# Reading a minibinder's interface with a DUF29 protein

An aspartate on a helix of the target, a DUF29 domain-containing protein from Nostocales, draws hydrogen bonds from both the first and second helices of a 77-residue minibinder. Nearby lie an acidic loop and a helix bearing nonpolar side chains and an arginine. Every verdict on binding here is computed from a modelled structure, and neither verdicts nor structures are measured.

Target sequence: MKSLAELIIESSLLLNQIDEHPDYKALLNKGYHPDLNLGDAQTALAYLLRELDPPSIPAPKIFEIEVSHE

Starting binder: MSREERKRRAERKIRRSIYQFLQERGLNFYIMNLALIRDPDEKLAYAKMIARENGISPEEAEEFERLVRELIRVASQ

Computed backbone of the complex, before any changes:
């Protein structure tokens, strides 16, 4: 079973894929402007990750590993 | 509307502007890291790195950094 931290990071990566998806961009172009957006979802995930009290690892290093995954 | 509620609404508006700025440029993958950074000086430095590494024009970089500084200011109230 994946750790909660792993699940949070994977969820954030899926949200990034949604943000780049052409069907999502088409909705934005048609006027889809919800009160709560994917940035709010990312922030909720970040706040949850912060509560796990992880080892003192700089946040940029963690995300540099995930961003360079491709 | 309470002072705390006004603060939260102001923060959300600023976060929406930051999200929109990054999403329009295909840089939304930075949002998680930006939200994770607690230290104000580190958060602003990270925002400057985003602008520098992604070829954002000086005018647009100034606006992005302004949004991040405003978020830091409102969060500290």
């Amino acid at each position: 079973m994946k750790s909660l931290a792993e699940l949070i990071i994977e969820s954030s990566l899926l949200l990034n894929q949604i943000d780049e998806h052409p069907d999502y961009k088409a909705l934005l172009n048609k006027g889809y402007h919800p009160d709560l957006n994917l940035g709010d979802a990312q922030t909720a995930l970040a706040y949850l990750l912060r509560e796990l009290d992880p080892p003192s690892i700089p946040a940029p290093k963690i995300f540099e590993i995930e961003v360079s995954h491709e | 509307m309470s002072r705390e509620e006004r603060k939260r609404r102001a923060e959300r508006k600023i976060r929406r502007s930051i999200y929109q700025f990054l999403q329009e440029r295909g840089l939304n993958f930075y949002i998680m890291n930006l939200a994770l950074i607690r230290d104000p000086d580190e958060k602003l430095a990270y925002a400057k790195m985003i602008a520098r590494e992604n070829g954002i024009s000086p005018e647009e970089a100034e606006e992005f950094e302004r949004l991040v500084r405003e978020l830091i200011r409102v969060a500290s109230q």

Each mutant is made from and compared with the current lead, the best design so far.

## Y to L at position 19

Binder Y19, on helix 1, hydrogen-bonds to target D19 and Y24 and rests against D19, N37, L38 and G39. Can leucine take its place?

The predicted loss is large, and the mutant has no reliable placement on the target. Leucine lacks both the ring and the hydroxyl, so it probably cannot serve this partly polar patch.

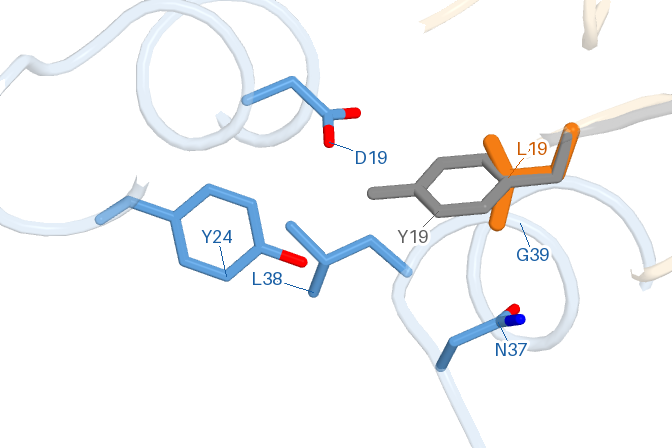
Y to L at position 19, laid onto the earlier pose, with the old side chain gray, the new one orange and target D19, Y24, N37, L38 and G39 blue. Each close-up shows one of several predicted models, with close polar atoms joined by dashes; the text follows the consensus of the predictions, so the two can differ.

## L to Y at position 36

On helix 2, binder L36 lies against target A46, L49 and R50. What does tyrosine do here?

The mutant is predicted to bind better and becomes the current lead. Y36 keeps those neighbours and reaches target I57, while the backbones of binder Y36 and I37 gain hydrogen bonds to target R50. The larger ring may seat this end of the helix more snugly.

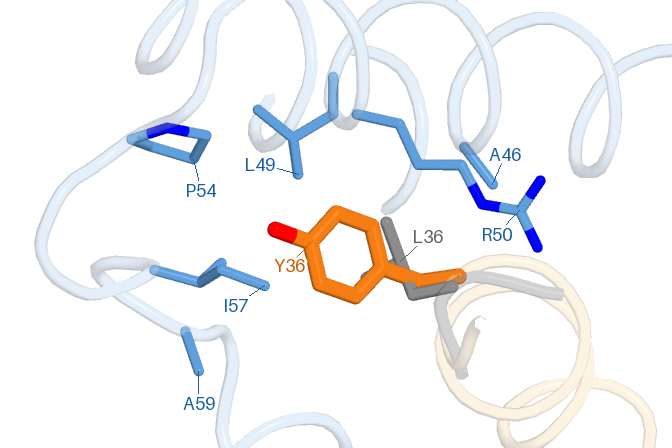
L to Y at position 36, with target A46, L49, R50 and I57.

## R to Y at position 15

Binder R15 forms a salt bridge with target D40 and touches T43. How does tyrosine compare?

Predicted binding is weaker. Y15 still touches target T43, but a neutral ring cannot form the salt bridge, which is the likely cost.

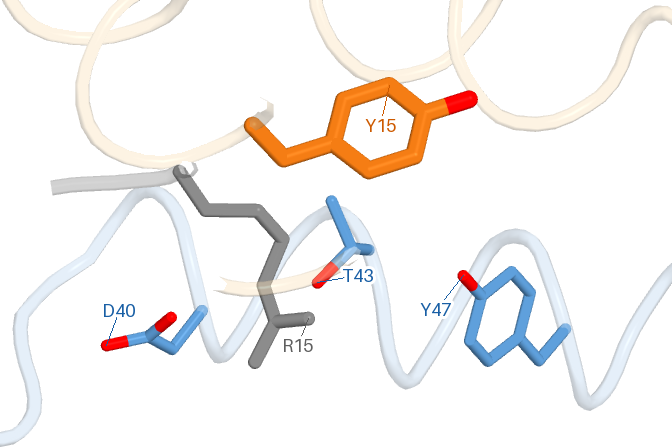
R to Y at position 15, with target D40, T43 and Y47.

## A to Y at position 35

Binder A35 sits against target T43, and its backbone hydrogen-bonds to R50. Is there room for tyrosine?

The predicted effect is negative. Y35 retains both contacts, but binder I31 loses target G39, and binder M32 and N33 lose target F63. The added bulk may shift helix 2.

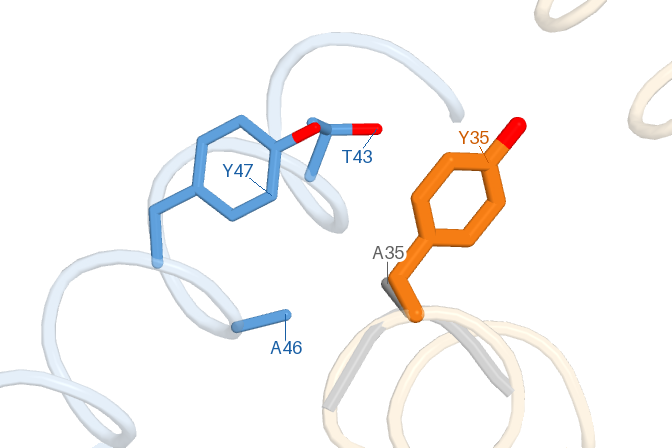
A to Y at position 35, the old binder laid onto the new pose, with target T43, A46 and Y47.

## Y to H at position 19

Binder Y19 bonds to target D19 and Y24 while covering N37, L38 and G39. Does histidine, a smaller polar ring, do the same job?

This mutant is a poorer predicted binder. H19 keeps only the contact with target G39, presumably because it is too short to reach tyrosine's hydrogen-bond partners.

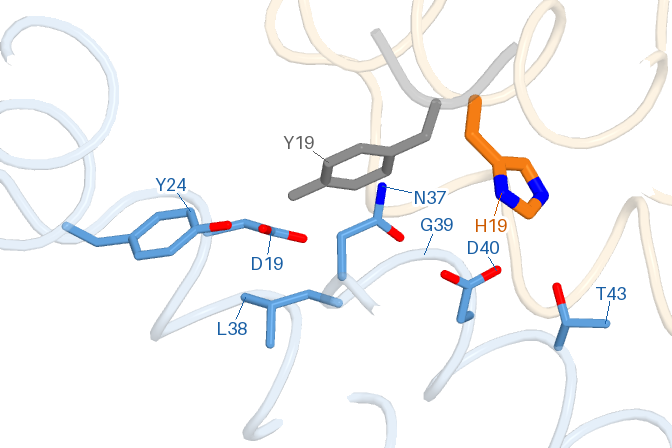
Y to H at position 19, with target D19, Y24 and G39.

## Y to D at position 19

What if aspartate replaces binder Y19, the partner of target D19 and Y24?

Predicted binding is far weaker, and no trustworthy complex emerges. Aspartate gives up the ring's reach and brings a negative charge near target D19 and D40, which probably repel it.

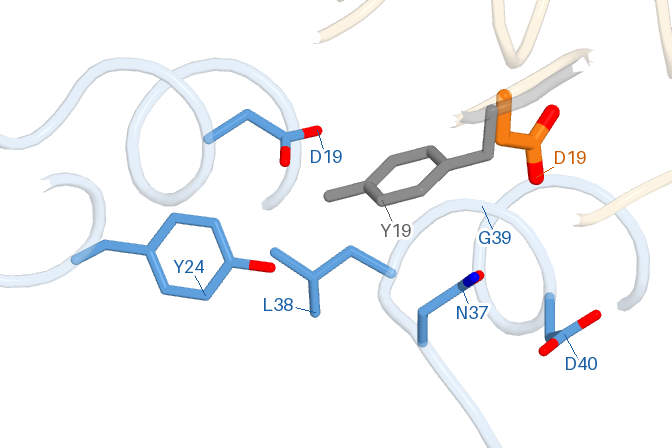
Y to D at position 19, laid onto the earlier pose, with target D19, Y24 and D40.

## M to V at position 32

Binder M32 extends from helix 2 among target S12, Q42, L45, A46, L49 and F63. Does valine, also nonpolar, suit this spot?

The predicted effect is strongly negative, leaving the binding position uncertain. Short, branched valine probably cannot fill the space that flexible methionine reaches, and it is less favorable in a helix.

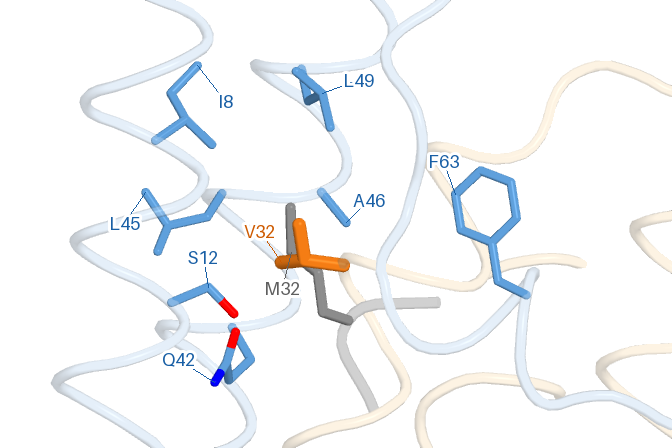
M to V at position 32, with target S12, L45, A46, L49 and F63.

## R to Y at position 16

Binder R16 makes a salt bridge with target D35 and hydrogen-bonds to the backbone of P34 and D35. How does this loop receive a tyrosine?

The mutant is predicted to bind far worse and finds no dependable pose. The acidic loop likely needs arginine's positive charge and hydrogen-bond donors.

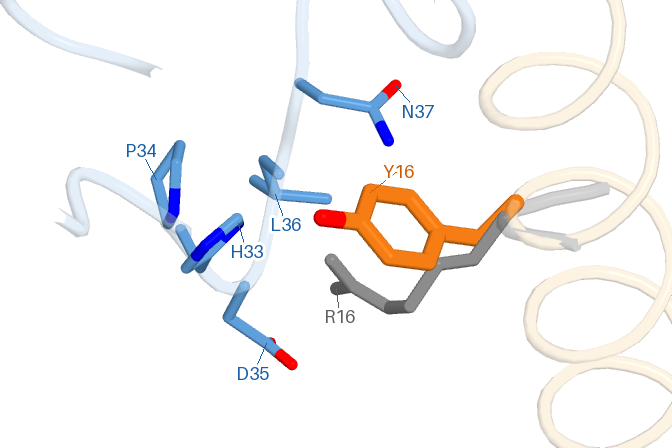
R to Y at position 16, laid onto the earlier pose, with target H33, P34 and D35.

## R to Q at position 15

Binder R15 pairs with target D40 and leans on T43. What happens with glutamine, polar but uncharged?

The result is a predicted loss. Q15 hydrogen-bonds to target Y47, and binder R16 picks up a salt bridge with target D40, apparently without making up the difference. As with tyrosine, removing the charge at position 15 seems costly.

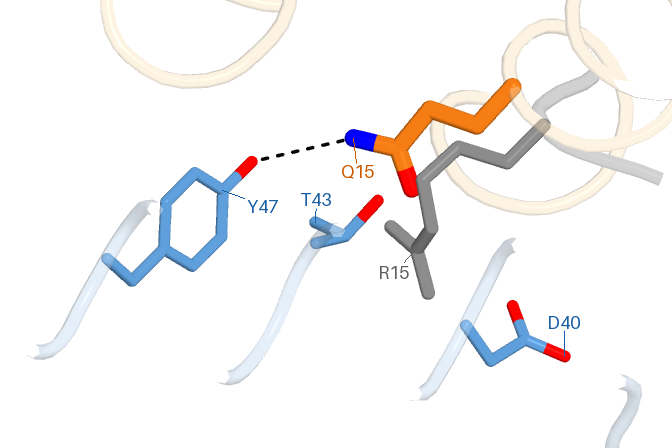
R to Q at position 15, with target D40, T43 and Y47.

## R to D at position 12

Binder R12, on helix 1, only grazes target D35, L36 and D40. Does reversing its charge with aspartate matter?

A large predicted loss follows, with no credible arrangement of the two proteins. The new carboxylate would face target aspartates, so repulsion is a plausible cause. Charges can act without close packing.

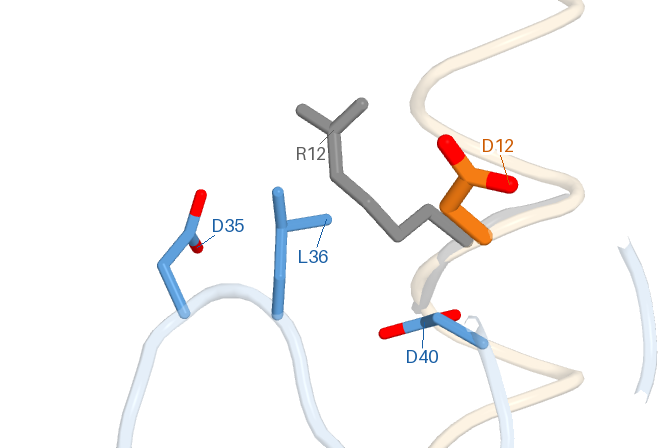
R to D at position 12, laid onto the earlier pose, with target D35, L36 and D40.

## A to W at position 35

Binder A35 touches target T43 and bonds through its backbone to R50. What does tryptophan make of this position?

It is predicted to bind worse. W35 adds contacts with target Q42 and A46 and a hydrogen bond to T43, but binder R15 loses its bridge to target D40, and binder Y19 its bond to target Y24. Like tyrosine here, the large ring appears to disturb contacts elsewhere.

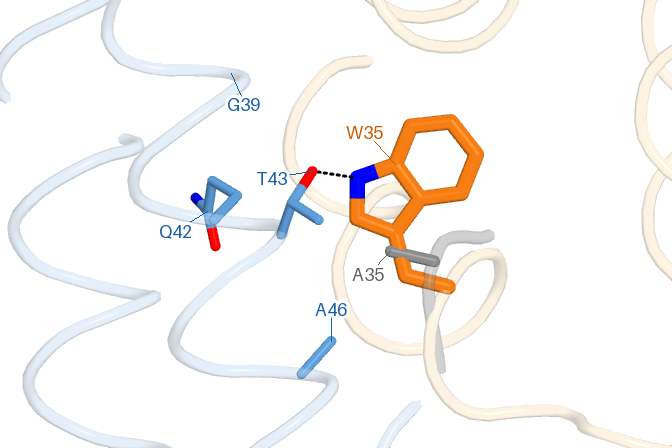
A to W at position 35, with target Q42, T43 and A46.

## Y to H at position 36

Binder Y36 contacts target A46, L49, R50 and I57, with a backbone hydrogen bond to R50. Can histidine stand in?

The mutant is a much poorer predicted binder and cannot be placed with confidence. Histidine is more polar than either leucine or tyrosine, which suggests that this patch needs a substantial hydrophobic surface.

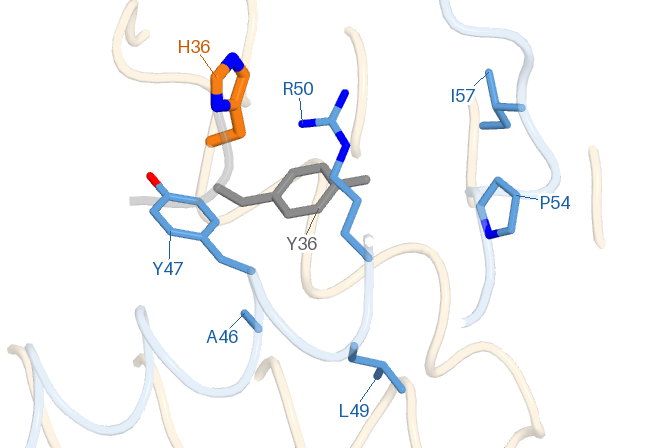
Y to H at position 36, with target A46, L49, R50 and I57.

## R to Y at position 38

Binder R38, in a loop, lies against target R50 and hydrogen-bonds to its backbone, bringing like charges together. How does neutral tyrosine fare?

Predicted binding is weaker. Y38 still touches target R50 but lacks the hydrogen bond, and binder A35 and I37 lose their backbone bonds to that residue too. This network seems to be worth more than relief from the repulsion.

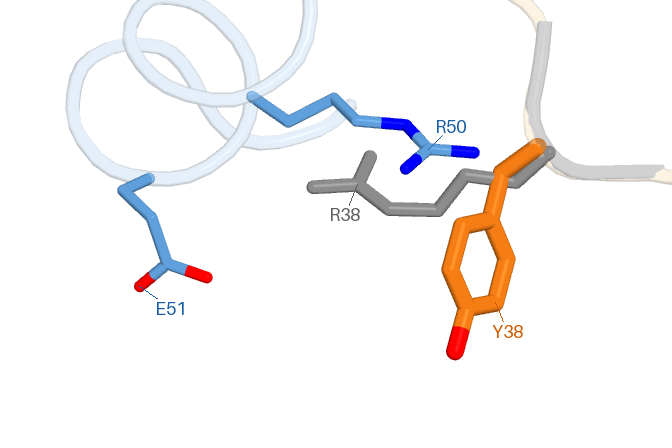
R to Y at position 38, with target R50 and E51.

## Y to F at position 30

Binder Y30, on helix 2, has no lasting contact with the target. What follows when phenylalanine removes its hydroxyl?

Predicted binding is essentially unchanged, and the current lead stays. F30 makes no steady contact either, so the hydroxyl probably contributes little. Binder Y36 loses its touch on target I57 at no evident cost.

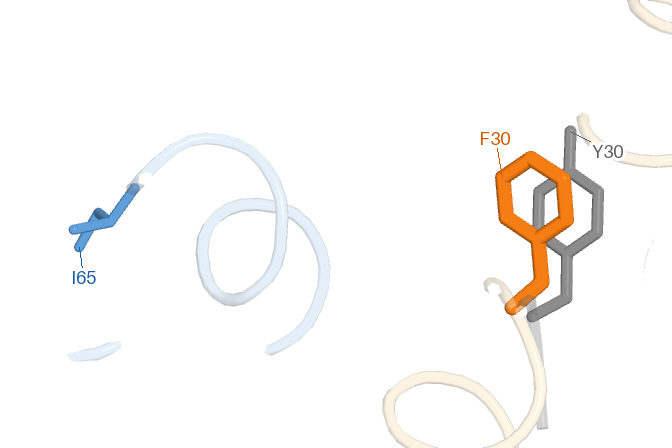
Y to F at position 30, with target I65.

## Y to Q at position 19

Binder Y19 hydrogen-bonds to target D19 and Y24 and lies over N37, L38 and G39. Is glutamine's amide a substitute?

The predicted effect is negative. Q19 touches target G39 and bonds to its backbone and to N37, but misses D19 and Y24. Glutamine and histidine cost less than leucine and aspartate, suggesting that a neutral polar group preserves part of tyrosine's role.

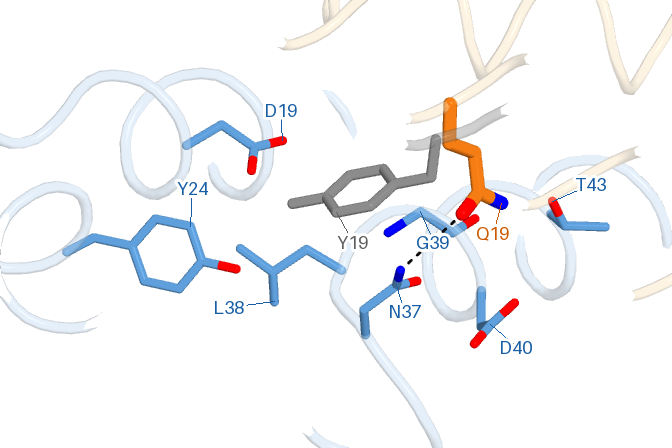
Y to Q at position 19, with target D19, Y24, N37 and G39.

## Q to Y at position 20

Binder Q20, on helix 1, makes no consistent contact with the target. Does tyrosine change anything?

There is a predicted gain, and this mutant becomes the current lead, with Y36 retained. Y20 brushes target L28, Y32, H33, P34 and N37, while binder R16 trades a hydrogen bond to the backbone of target D35 for one to that of H33. The ring may help settle the binder against this loop, though its contacts are light.

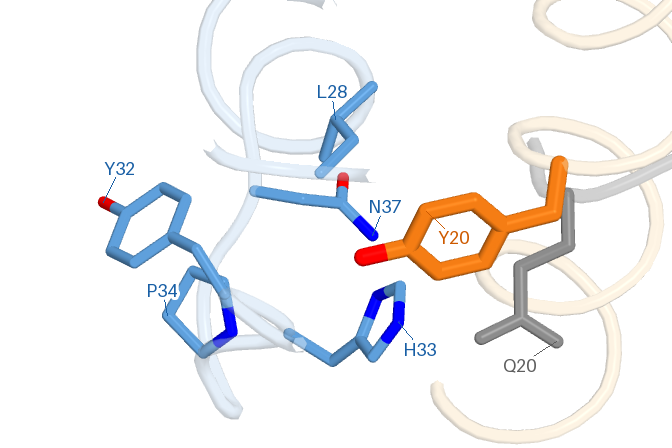
Q to Y at position 20, with target L28, Y32, H33, P34 and N37.

## N to S at position 28

Binder N28, on helix 2, touches and hydrogen-bonds to target D19. How does the shorter serine compare?

Predicted binding is stronger, so S28 joins Y20 and Y36 in the current lead. Its hydroxyl is a suitable donor for a carboxylate, but S28 makes the same contacts with target D19 as before, so they do not explain the gain.

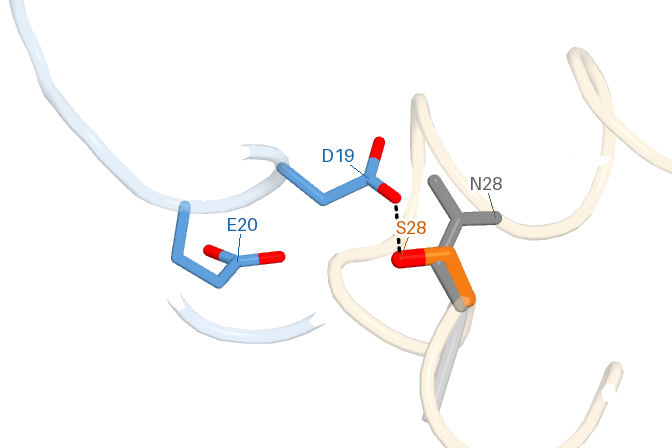
N to S at position 28, with target D19 and E20.

## Y to W at position 30

Binder Y30 still has no regular partner on the target. What does the larger tryptophan bring?

The mutant is predicted to bind worse. W30 finds no steady partner either, and the contacts offer no reason for the loss.

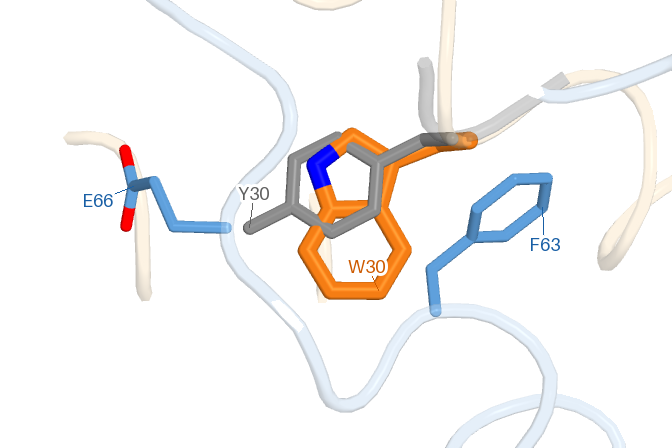
Y to W at position 30, with target F63 and E66.

## Q to S at position 23

Binder Q23, on helix 1, hydrogen-bonds to the backbone of target D19 and rests on L28. What is the effect of serine?

It brings a predicted loss. S23 bonds to target D19 and K25 but leaves L28, while binder S28 loses its bond to target D19 and binder I31 loses target G39. The two serines may compete for the same aspartate.

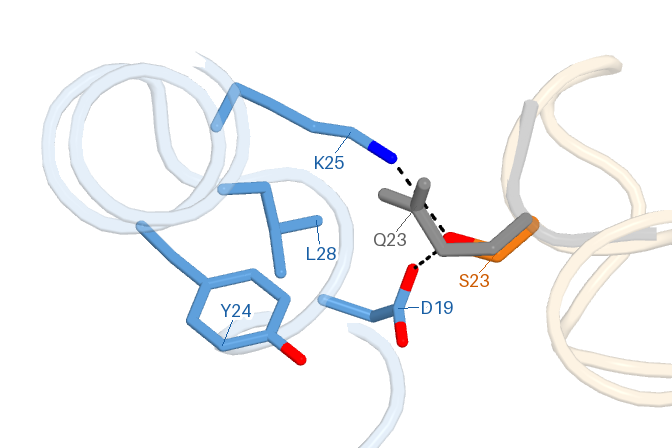
Q to S at position 23, with target D19, Y24, K25 and L28.

## The best design

The overall best carries L to Y at position 36, Q to Y at position 20 and N to S at position 28. It is predicted to bind far better than the start. In its confidently modelled interface, binder Y20 hydrogen-bonds to target H33, and binder R12 forms a salt bridge with target D35.

Final sequence: MSREERKRRAERKIRRSIYYFLQERGLSFYIMNLAYIRDPDEKLAYAKMIARENGISPEEAEEFERLVRELIRVASQ

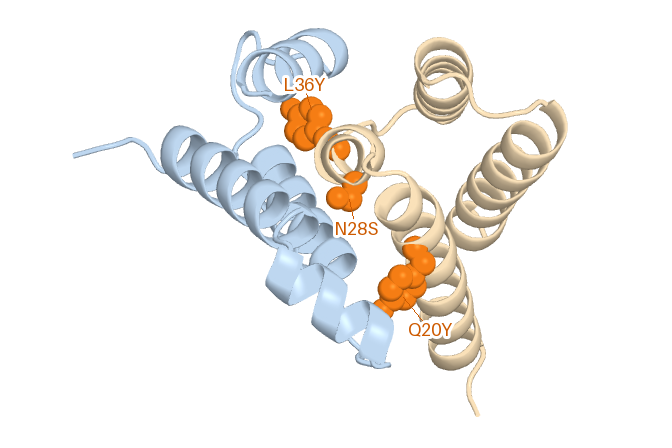
The whole final complex, with the target pale blue, the binder pale orange and side chains that differ from the start as orange spheres.

## What this target wants from a binder

On binder helix 1, the predictions favor arginines at positions 12, 15 and 16, facing the acidic region around target D35 and D40. They favor tyrosine at 19 to reach target D19 and Y24, tyrosine at 20 beside target H33, and glutamine over serine at 23.

On helix 2, they favor serine at 28 against target D19, a long nonpolar methionine at 32 and tyrosine at 36 over target A46 and L49, and a small alanine at 35. In the following loop, binder R38 appears to support the hydrogen bonds around target R50.

The predictions argue against acidic residues at binder positions 12 and 19, neutral replacements for the arginines at 15, 16 and 38, smaller side chains at 19 and 32, histidine at 36, large rings at 35 and tryptophan at 30.